The starting design was a 118-residue nanobody (VHH) modelled against a largely helical patch on an enoyl-CoA hydratase/isomerase family protein from Actinomycetes.

Target sequence: MSVTSTWNTLDVSVDGRVAWVRFDRPHRRNGVTTEMAVEMYGALTQIAALDSVSVLVLTGNGDTFCPGADLRAAADDPEAGRALPDPEVYHSARLLREMPAVTLAAVNGACAGAGFAWASACDLRVAAASARFATAFIAVGLPGELGLAWTLPRSVGASRARELMFLSPKIDAQTAHEYGLVSQVWPAESFHAELDRLVAELAGRRPEAVRLMKQSLVEAEGLGLGDYITAESARYLALLTGDGADLVRARLSGRGAGLGRPGEPA

Starting nanobody: EVQLVESGGGVVQPGGSLRLSCAASGFTYNIPLMAWYRQAAGIERELIASITLSGQKLYVDSVKGRFTISRDNSENTMYLQMNSLRAEDTGLYYCARFGLSPFGKKYWGQGTLVTVSS

The two are predicted to dock like this:
Amino acid sequence: MSVTSTWNTLDVSVDGRVAWVRFDRPHRRNGVTTEMAVEMYGALTQIAALDSVSVLVLTGNGDTFCPGADLRAAADDPEAGRALPDPEVYHSARLLREMPAVTLAAVNGACAGAGFAWASACDLRVAAASARFATAFIAVGLPGELGLAWTLPRSVGASRARELMFLSPKIDAQTAHEYGLVSQVWPAESFHAELDRLVAELAGRRPEAVRLMKQSLVEAEGLGLGDYITAESARYLALLTGDGADLVRARLSGRGAGLGRPGEPA
Amino acid sequence: EVQLVESGGGVVQPGGSLRLSCAASGFTYNIPLMAWYRQAAGIERELIASITLSGQKLYVDSVKGRFTISRDNSENTMYLQMNSLRAEDTGLYYCARFGLSPFGKKYWGQGTLVTVSS
């Protein structure tokens, strides 16, 4: 299924199994406005409801990812800056963490504040070698938003997360990789080619398996081990005995020859 | 108790129009995404249109230009204006909303039947 929608602050496209959400205020280095925050929630909500989408990629148009709030826009139009979003809008981070699709932050440049929090909420993160990271909230007198205090310790550990949030150092992509924040760092000249390869690999996974895997990981974050095993086992056994069982058994019998190649239909 | 109640279905000739409504009751918060699904006999429910709280609309190609989704947030009501109806539009039309806990769970109304025939 192919769908398109028009947004003022985002460039959104859906092509088969892959949804692309690109911050699209490059003239303002993708700085966040209330409109962008509202549009992120709307776009992610729409995409989460598309059963055909198994991969979502979050990235920025131009040479930045998202450096956080566009403070100049708020100063230039104080009435627009005082228009606060509904509290539900902050659950855009929860959508990235919990939607059925696997979510990948492709951090192509500066990543700070709300941008950092959105990236931290994704399942996976990769970075261009030119990317720079700062949580940034403390430096502007704010305690953080978009679930960062919940998501960041889960990637870098509790002690490192406190350091990054209280001191807000600016770290480079290599340091972010060493801390466990990003899994791969790519040179600028190969960034898009490597990203396309990773996206094709993810999109080549069976979509139902991706959805069930994501559901398992989300549930495990909130359940004790015994309750989690009970939920997982019910789901696993239903998959093996339900209407798709022949397809799953065919994939399992092919396992000794290798898994299906990235990009193949389930 | 939270409920989704569809109305406005009926029998109409090809080329005709219908307006469906979905009233959502029992909610204490704004619903982030509401959608219309359609189920023809022997086929799985398919998404046909969705609308976000802020009014962003999504349509599948088969209804784009003929159907218009809208919502009234003050009444928690969603509408589907269906114009230029065709025989292949015949089916049960379901209102849906999407939950945040657990995320991805779809909650359905009872369905309202639309029949397009001469």
């Amino acid at each position: 299924m192919s769908v398109t929608s028009t947004w003022n602050t985002l460039d959104v496209s859906v092509d088969g199994r892959v949804a692309w959400v690109r911050f699209d205020r490059p003239h303002r280095r993708n700085g966040v406005t209330t409109e962008m925050a509202v549009e992120m929630y709307g776009a992610l909500t729409q995409i989460a409801a598309l059963d055909s989408v198994s991969v979502l990629v979050l990235t920025g148009n131009g040479d930045t990812f998202c450096p956080g709030a566009d403070l100049r826009a708020a100063a230039d139009d104080p009435e627009a800056g005082r228009a606060l979003p509904d509290p539900e809008v902050y659950h855009s981070a929860r959508l990235l963490r919990e939607m059925p699709a696997v979510t990948l932050a492709a951090v192509n440049g500066a990543c700070a504040g709300a941008g950092f929090a959105w990236a931290s909420a994704c399942d996976l993160r990769v970075a261009a070698a030119s990317a720079r990271f700062a949580t940034a909230f403390i430096a502007v007198g704010l305690p953080g938003e978009l679930g960062l205090a919940w998501t960041l310790p889960r990637s870098v550990g509790a002690s490192r997360a406190r350091e990054l949030m209280f001191l807000s150092p600016k770290i480079d992509a290599q340091t972010a990789h060493e801390y466990g924040l990003v899994s791969q760092v790519w040179p600028a000249e190969s960034f898009h080619a490597e990203l396309d390869r990773l996206v094709a690999e993810l999109a080549g996974r069976r979509p139902e398996a991706v959805r069930l895997m994501k559901q398992s990981l989300v549930e495990a974050e909130g359940l004790g081990l015994g309750d989690y095993i009970t939920a997982e086992s019910a789901r696993y056994l239903a998959l093996l005995t339900g209407d798709g069982a022949d397809l799953v058994r065919a994939r399992l019998s092919g396992r000794g020859a290798g898994l299906g190649r990235p990009g193949e239909p389930a | 108790e939270v409920q989704l109640v569809e109305s406005g279905g009926g029998v109409v000739q090809p080329g005709g129009s219908l307006r469906l409504s979905c009233a959502a009751s029992g909610f204490t918060y704004n619903i982030p995404l509401m959608a219309w699904y359609r189920q023809a006999a022997g086929i799985e429910r398919e998404l046909i249109a969705s609308i976000t709280l802020s009014g962003q609309k999504l349509y599948v190609d088969s209804v784009k230009g003929r159907f218009t989704i809208s919502r009234d947030n003050s009444e928690n009501t969603m509408y589907l204006q269906m114009n230029s109806l065709r025989a292949e539009d015949t089916g049960l039309y379901y209102c849906a909303r999407f939950g945040l806990s657990p995320f991805g769970k779809k909650y359905w109304g009872q369905g309202t039947l639309v029949t397009v025939s001469s």

Nobody measured binding here; the structures and outcomes were all computed. Numbering runs sequentially along each chain rather than following an antibody scheme.

All three binder loops took part. In CDR1, P32 lay against target Y41, and L33 against target T45 and Q46. In CDR2, T52, Q56 and L58 gathered around target Q46, with L58 also reaching target V3 and L50. In CDR3, F98 covered target A49, L100 made a backbone hydrogen bond to target R94, and K106 formed a salt bridge with target D51. Binder F103 sat among target A48, L95, E98, M99 and P100. This design was the first baseline, meaning the best so far, on which each new variant was built.

## Variant 1: Y59M and F103K

For Y59M with F103K, predicted binding was far lower. Binder Y59 had only grazed target V3, whereas F103 had occupied a mostly nonpolar patch. Putting a charge there was a plausible cost, but the variant could not be placed reliably, and neither change was tested alone. Both were dropped.

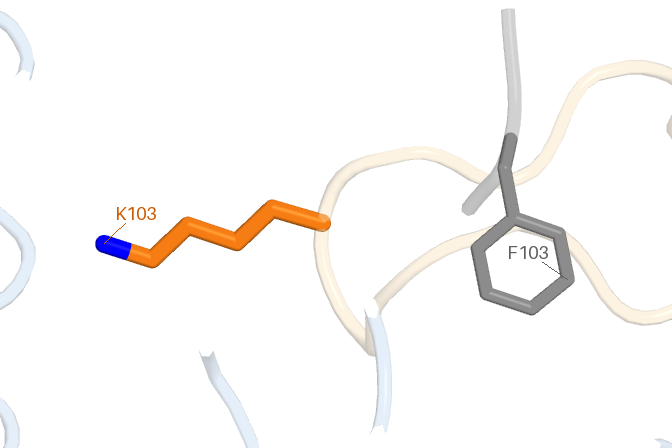
F103K is overlaid with the old side chain in gray and the new in orange; target residues, blue in other close-ups, are not drawn here. In every panel, a dashed line is a polar contact in that particular model; the discussion ignores those that don't recur across predictions.

## Variant 2: L33I, S50T and L58I

L33I, S50T and L58I together greatly weakened predicted affinity. All three original residues had bordered target Q46, S50 only lightly, and afterwards no dependable pose emerged. These changes look conservative, but each adds a branch next to the backbone, which may have crowded the target helix. The baseline stayed.

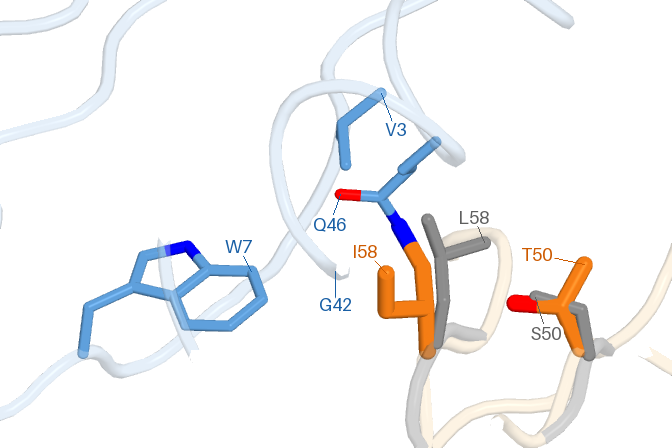
L58I and S50T are overlaid beside target V3, W7, G42 and Q46.

## Variant 3: L100P

For this binder, L100P was predicted to be roughly binding-neutral. The backbone hydrogen bond to target R94 went, and the proline only brushed target E88. That bond apparently contributed little, or a stiffer loop offset its loss. Leucine was kept.

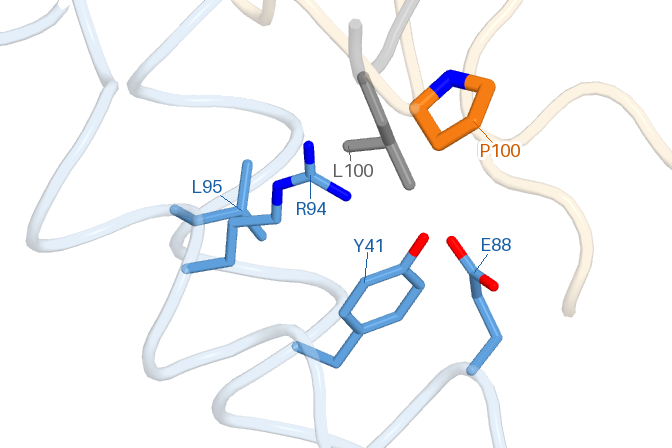
L100P is shown with target Y41, E88, R94 and L95.

## Variant 4: P32L

For P32L, modelled binding was lower. The proline had rested on target Y41, and with leucine the binder's placement became uncertain. Leucine's shape may have fitted poorly, though the contacts could not establish that. It was not adopted.

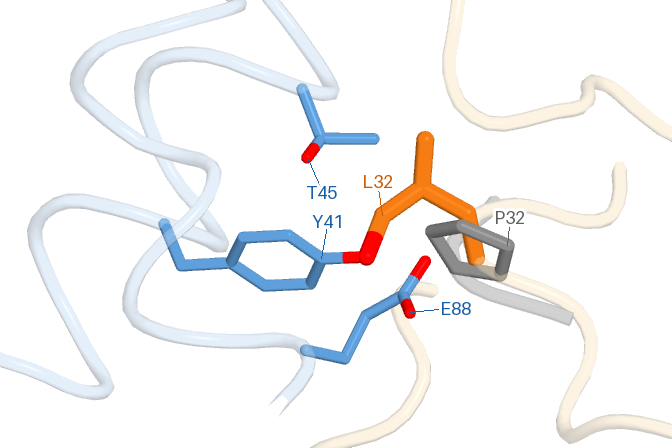
P32L is shown with target Y41, T45 and E88.

## Variant 5: P32I, S54L and F103G

The combination of P32I, S54L and F103G improved predicted affinity. Binder position 32 moved from target Y41 to T45. Where S54 had hardly reached target V38, L54 lay against target Y41, D86 and E88. G103 gave up the phenylalanine's packing and kept only glancing contacts.

Elsewhere, binder L33 gained target A49, framework L47 gained target M1, and T52 traded target G42 for T45, while Q56 left target W7. Leucine against the tyrosine ring was a plausible gain, but no single change could be credited. F103 was evidently dispensable in this combination. All three changes entered the baseline.

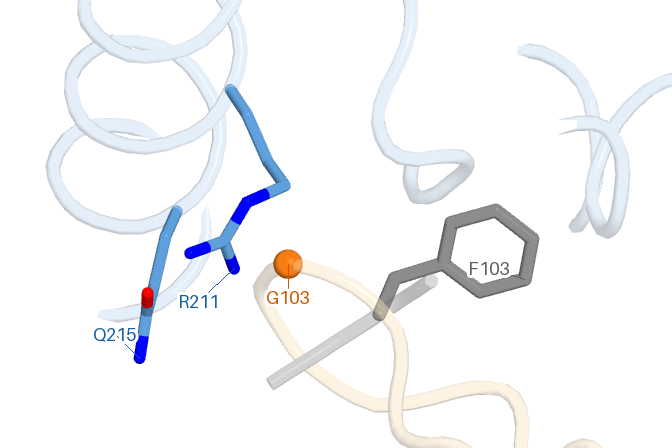
F103G is overlaid beside target R211 and Q215.

## Variant 6: F98L

In this binder, F98L severely hindered predicted binding. The ring had covered target A48, A49 and P100, while leucine merely skimmed target Y41 and T45. The pose shifted, bringing binder Y29 onto target D86 and P87 and pulling binder L33 off target A49. A broad, flat ring probably anchored the binder over those small alanines in a way leucine could not. F98 stayed.

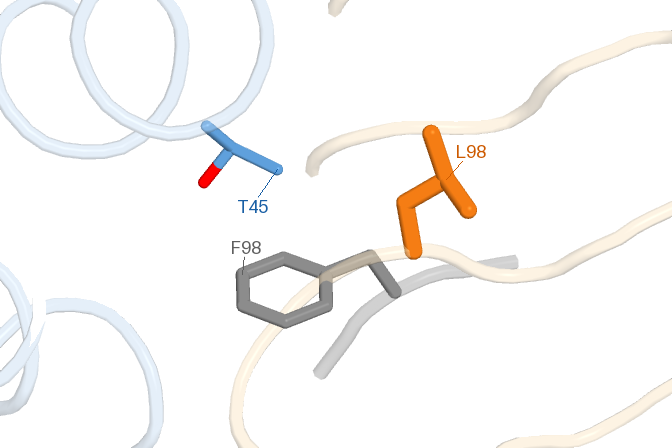
F98L is overlaid beside target T45.

## Variant 7: L100F

For L100F, computed binding held about steady. Both side chains lay against target R94 and L95, and the ring exchanged target E98 for H91. It looked like an even trade of packing, and the baseline kept leucine.

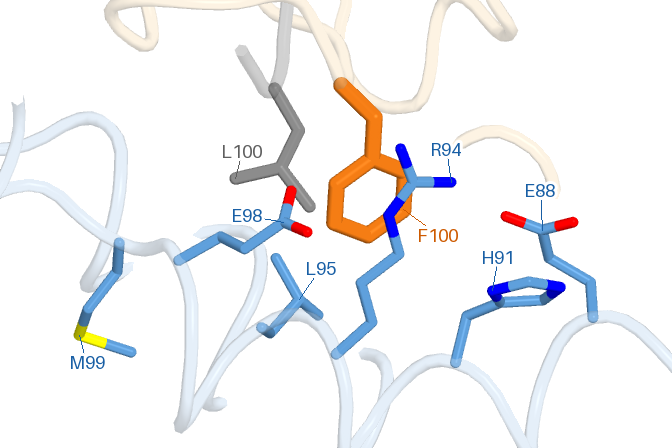
L100F is shown with target H91, R94, L95 and E98 among its neighbours.

## Variant 8: L33F and S50E

L33F with S50E sharply weakened predicted affinity. Binder L33 had fitted against target T45, Q46 and A49, with S50 at the edge of target Q46. The variant had no trustworthy pose. An oversized ring or a partly buried carboxylate could each have been responsible, and both changes were discarded.

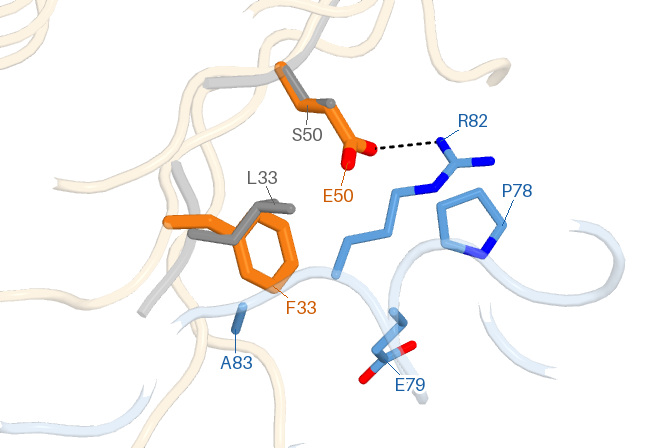
L33F and S50E are overlaid with target P78, E79, R82 and A83.

## Variant 9: L53R and K106E

For this binder, L53R with K106E was predicted to hinder binding badly. R53 kept the leucine's packing on target E88 and added salt bridges to target D86 and E88. However, E106 lost both the lysine's salt bridge to target D51 and its hydrogen bond to the target A49 backbone. Binder F98 also slipped off target P100.

The likeliest reading was that placing an acid near target D51 cost more than the new bridges returned, although L53R was never tested alone. Neither change was kept.

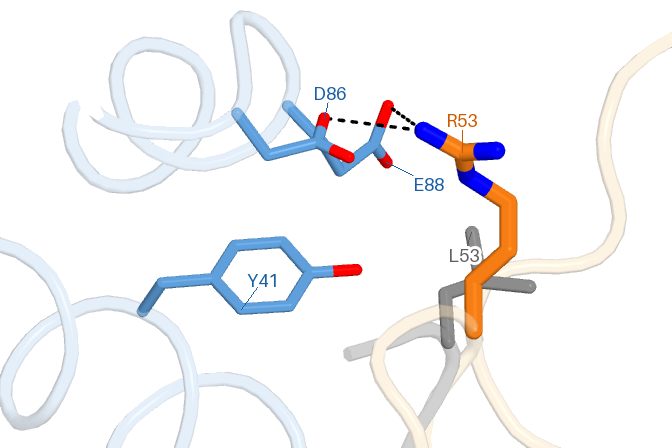
L53R is shown with target Y41, D86 and E88.

## Variant 10: I32S and F98I

For I32S with F98I, expected binding was much lower. Serine scarcely reached target T45, where isoleucine had packed, and I98 held target A49 but lost A48 and P100. Binder L33 also lost target A49. Both changes removed nonpolar surface from the same helix face, which probably loosened the fit. The baseline was unchanged.

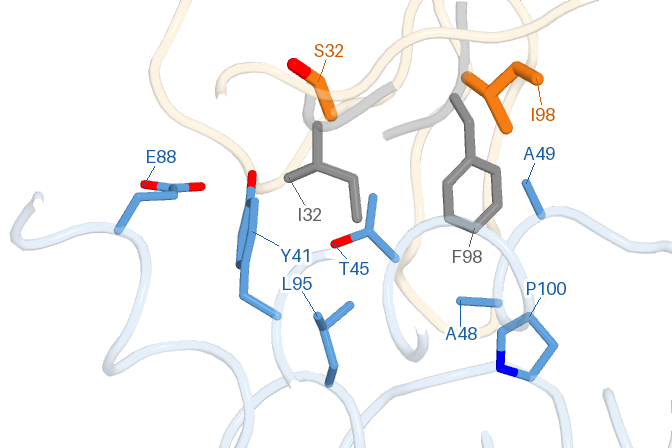
F98I and I32S are shown with target residues including T45, A48, A49 and P100.

## Variant 11: L54P

L54P left predicted affinity about as it was. Proline met the same target residues as leucine: Y41, D86 and E88. Binder S50 gained a hydrogen bond to target Q46, while framework L47 and V60 lost target M1. A compact nonpolar residue seemed sufficient at position 54, but with no clear gain, leucine remained.

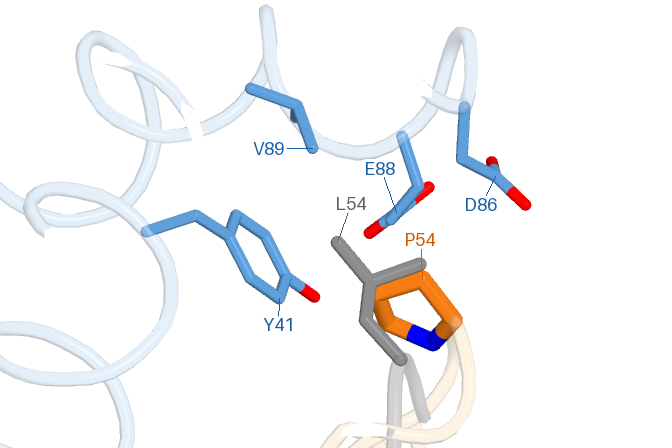
L54P is shown with target Y41, D86, E88 and V89.

## Variant 12: Q56L, F98V and L100E

In this nanobody, Q56L, F98V and L100E strongly hindered modelled binding, and no reliable pose was found. Binder Q56 had hydrogen-bonded to the target V38 backbone, which a leucine side chain cannot do. Valine offered much less surface than F98, and glutamate put a charge where L100 had met target R94, L95 and E98. Any of these could have hurt, and none was carried forward.

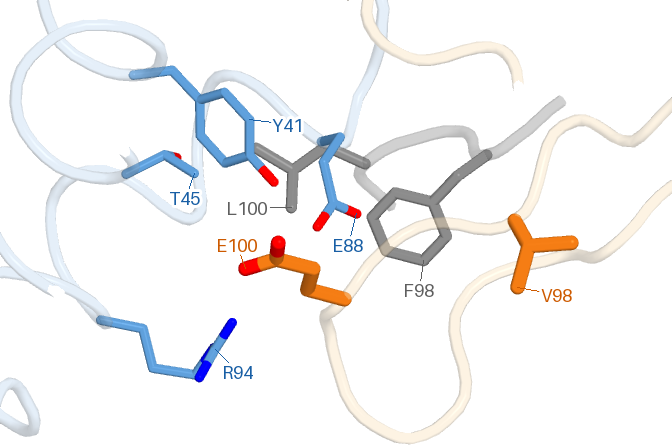
L100E and F98V are overlaid with target Y41, T45, E88 and R94.

## Variant 13: P102R

For P102R, predicted binding was higher. Proline had packed against target V218 and E219, whereas arginine only grazed target Q215, so the local contacts did not explain the gain. Elsewhere, binder T52 gained packing on target Q46 and binder Q56 a backbone hydrogen bond to it, while F98 lost target P100. Removing proline may have let the loops settle differently. P102R joined the baseline.

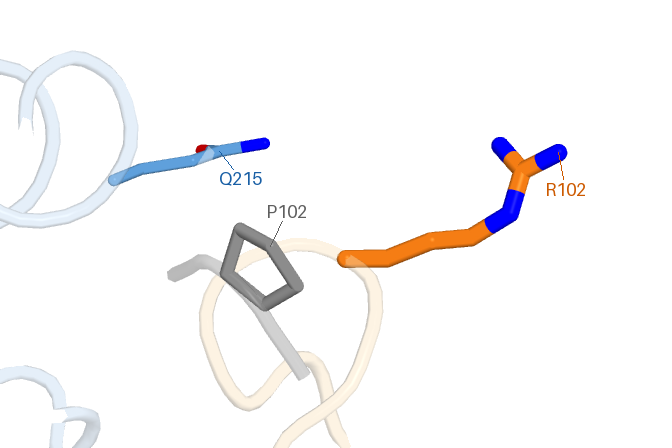
P102R is overlaid beside target Q215.

## Variant 14: N30R and L100F

Together, N30R and L100F weakened computed affinity. Binder N30 had lacked a stable partner, and arginine formed a salt bridge with target D86. F100 again swapped target E98 for H91. Meanwhile, binder L33 lost target Q46 and A49, and L54 lost target E88. Poorer seating on the helix may have outweighed the bridge. Since L100F alone had been neutral earlier, any cost from it apparently depended on context. The pair was not kept.

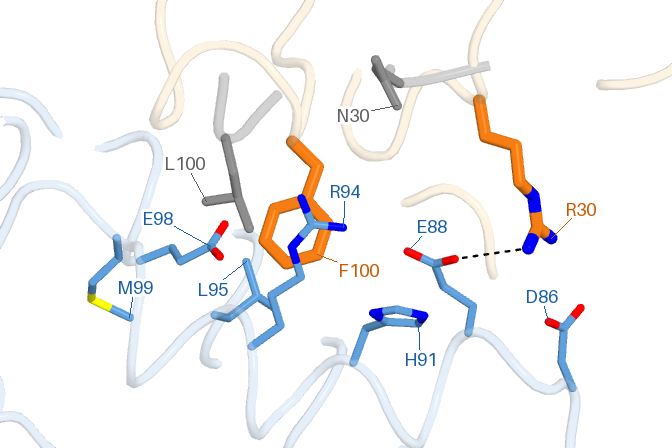
L100F and N30R are shown with target residues including D86, H91, R94, L95 and E98.

## Variant 15: N30R and Y59I

For this binder, N30R with Y59I helped predicted binding. R30 again bridged to target D86, while binder position 59 had no lasting target contact before or after. The backbone hydrogen bond to target Q46 passed from binder Q56 to K57, T52 lost target Q46, and L54 lost target E88.

Arginine suited the acidic target loop chemically, but the same bridge had appeared in the weaker variant 14. An indirect effect of Y59I on CDR2 therefore remained possible. Both changes were kept.

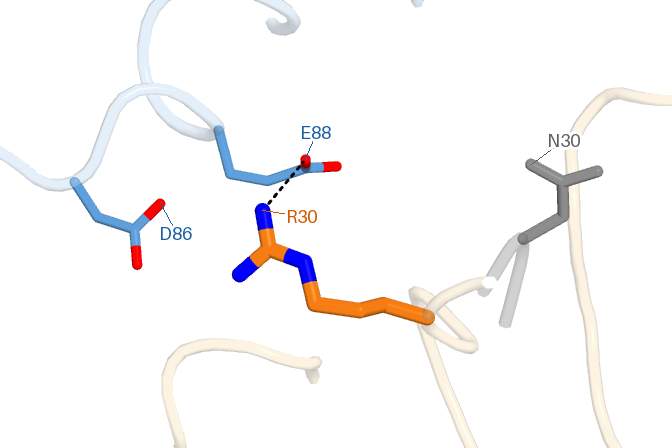
N30R is overlaid beside target D86 and E88.

## The resulting design and what the target wants

Variant 15 was the best overall, with far better predicted binding than the start and a confidently modelled interface. It carried N30R, P32I, S54L, Y59I, P102R and F103G.

Final nanobody: EVQLVESGGGVVQPGGSLRLSCAASGFTYRIILMAWYRQAAGIERELIASITLLGQKLIVDSVKGRFTISRDNSENTMYLQMNSLRAEDTGLYYCARFGLSRGGKKYWGQGTLVTVSS

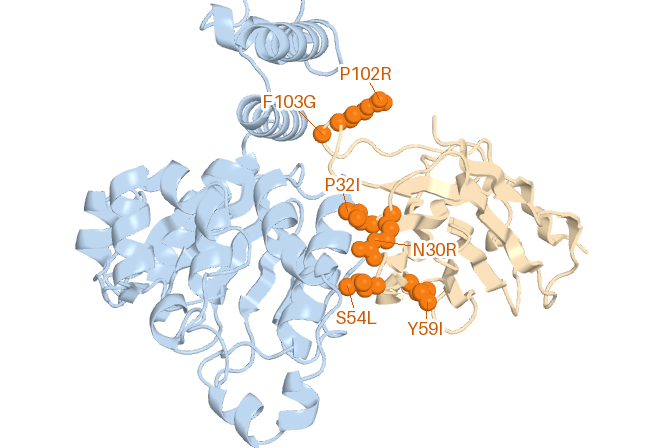
The whole final complex is shown with the target in pale blue, the binder in pale orange and the side chains that differ from the start as orange spheres.

The predictions favored close nonpolar coverage of target T45, A48 and A49, supplied by binder I32, L33 and an aromatic F98. The evidence was clearest for F98, where a lone change to leucine was very costly. Around this core, they favored leucine or proline at binder 54 against target Y41, leucine at binder 58 against target V3 and Q46, and leucine at binder 100 against target R94 and L95.

At the edges, the favored design met target acids with positive side chains: K106 at target D51 and R30 at target D86, though both positions were only changed alongside others. It also kept a polar Q56 for the target V38 backbone. In binder CDR3, arginine was preferred to proline at 102, and no large side chain was needed at 103.

The predictions argued against shrinking binder F98. Less directly, they disfavored combinations that reshaped binder positions 33, 50 and 58, put serine at 32 or lysine at 103, or placed an acid at 100 or 106. New salt bridges did not guarantee better predicted binding when existing contacts were lost along the way.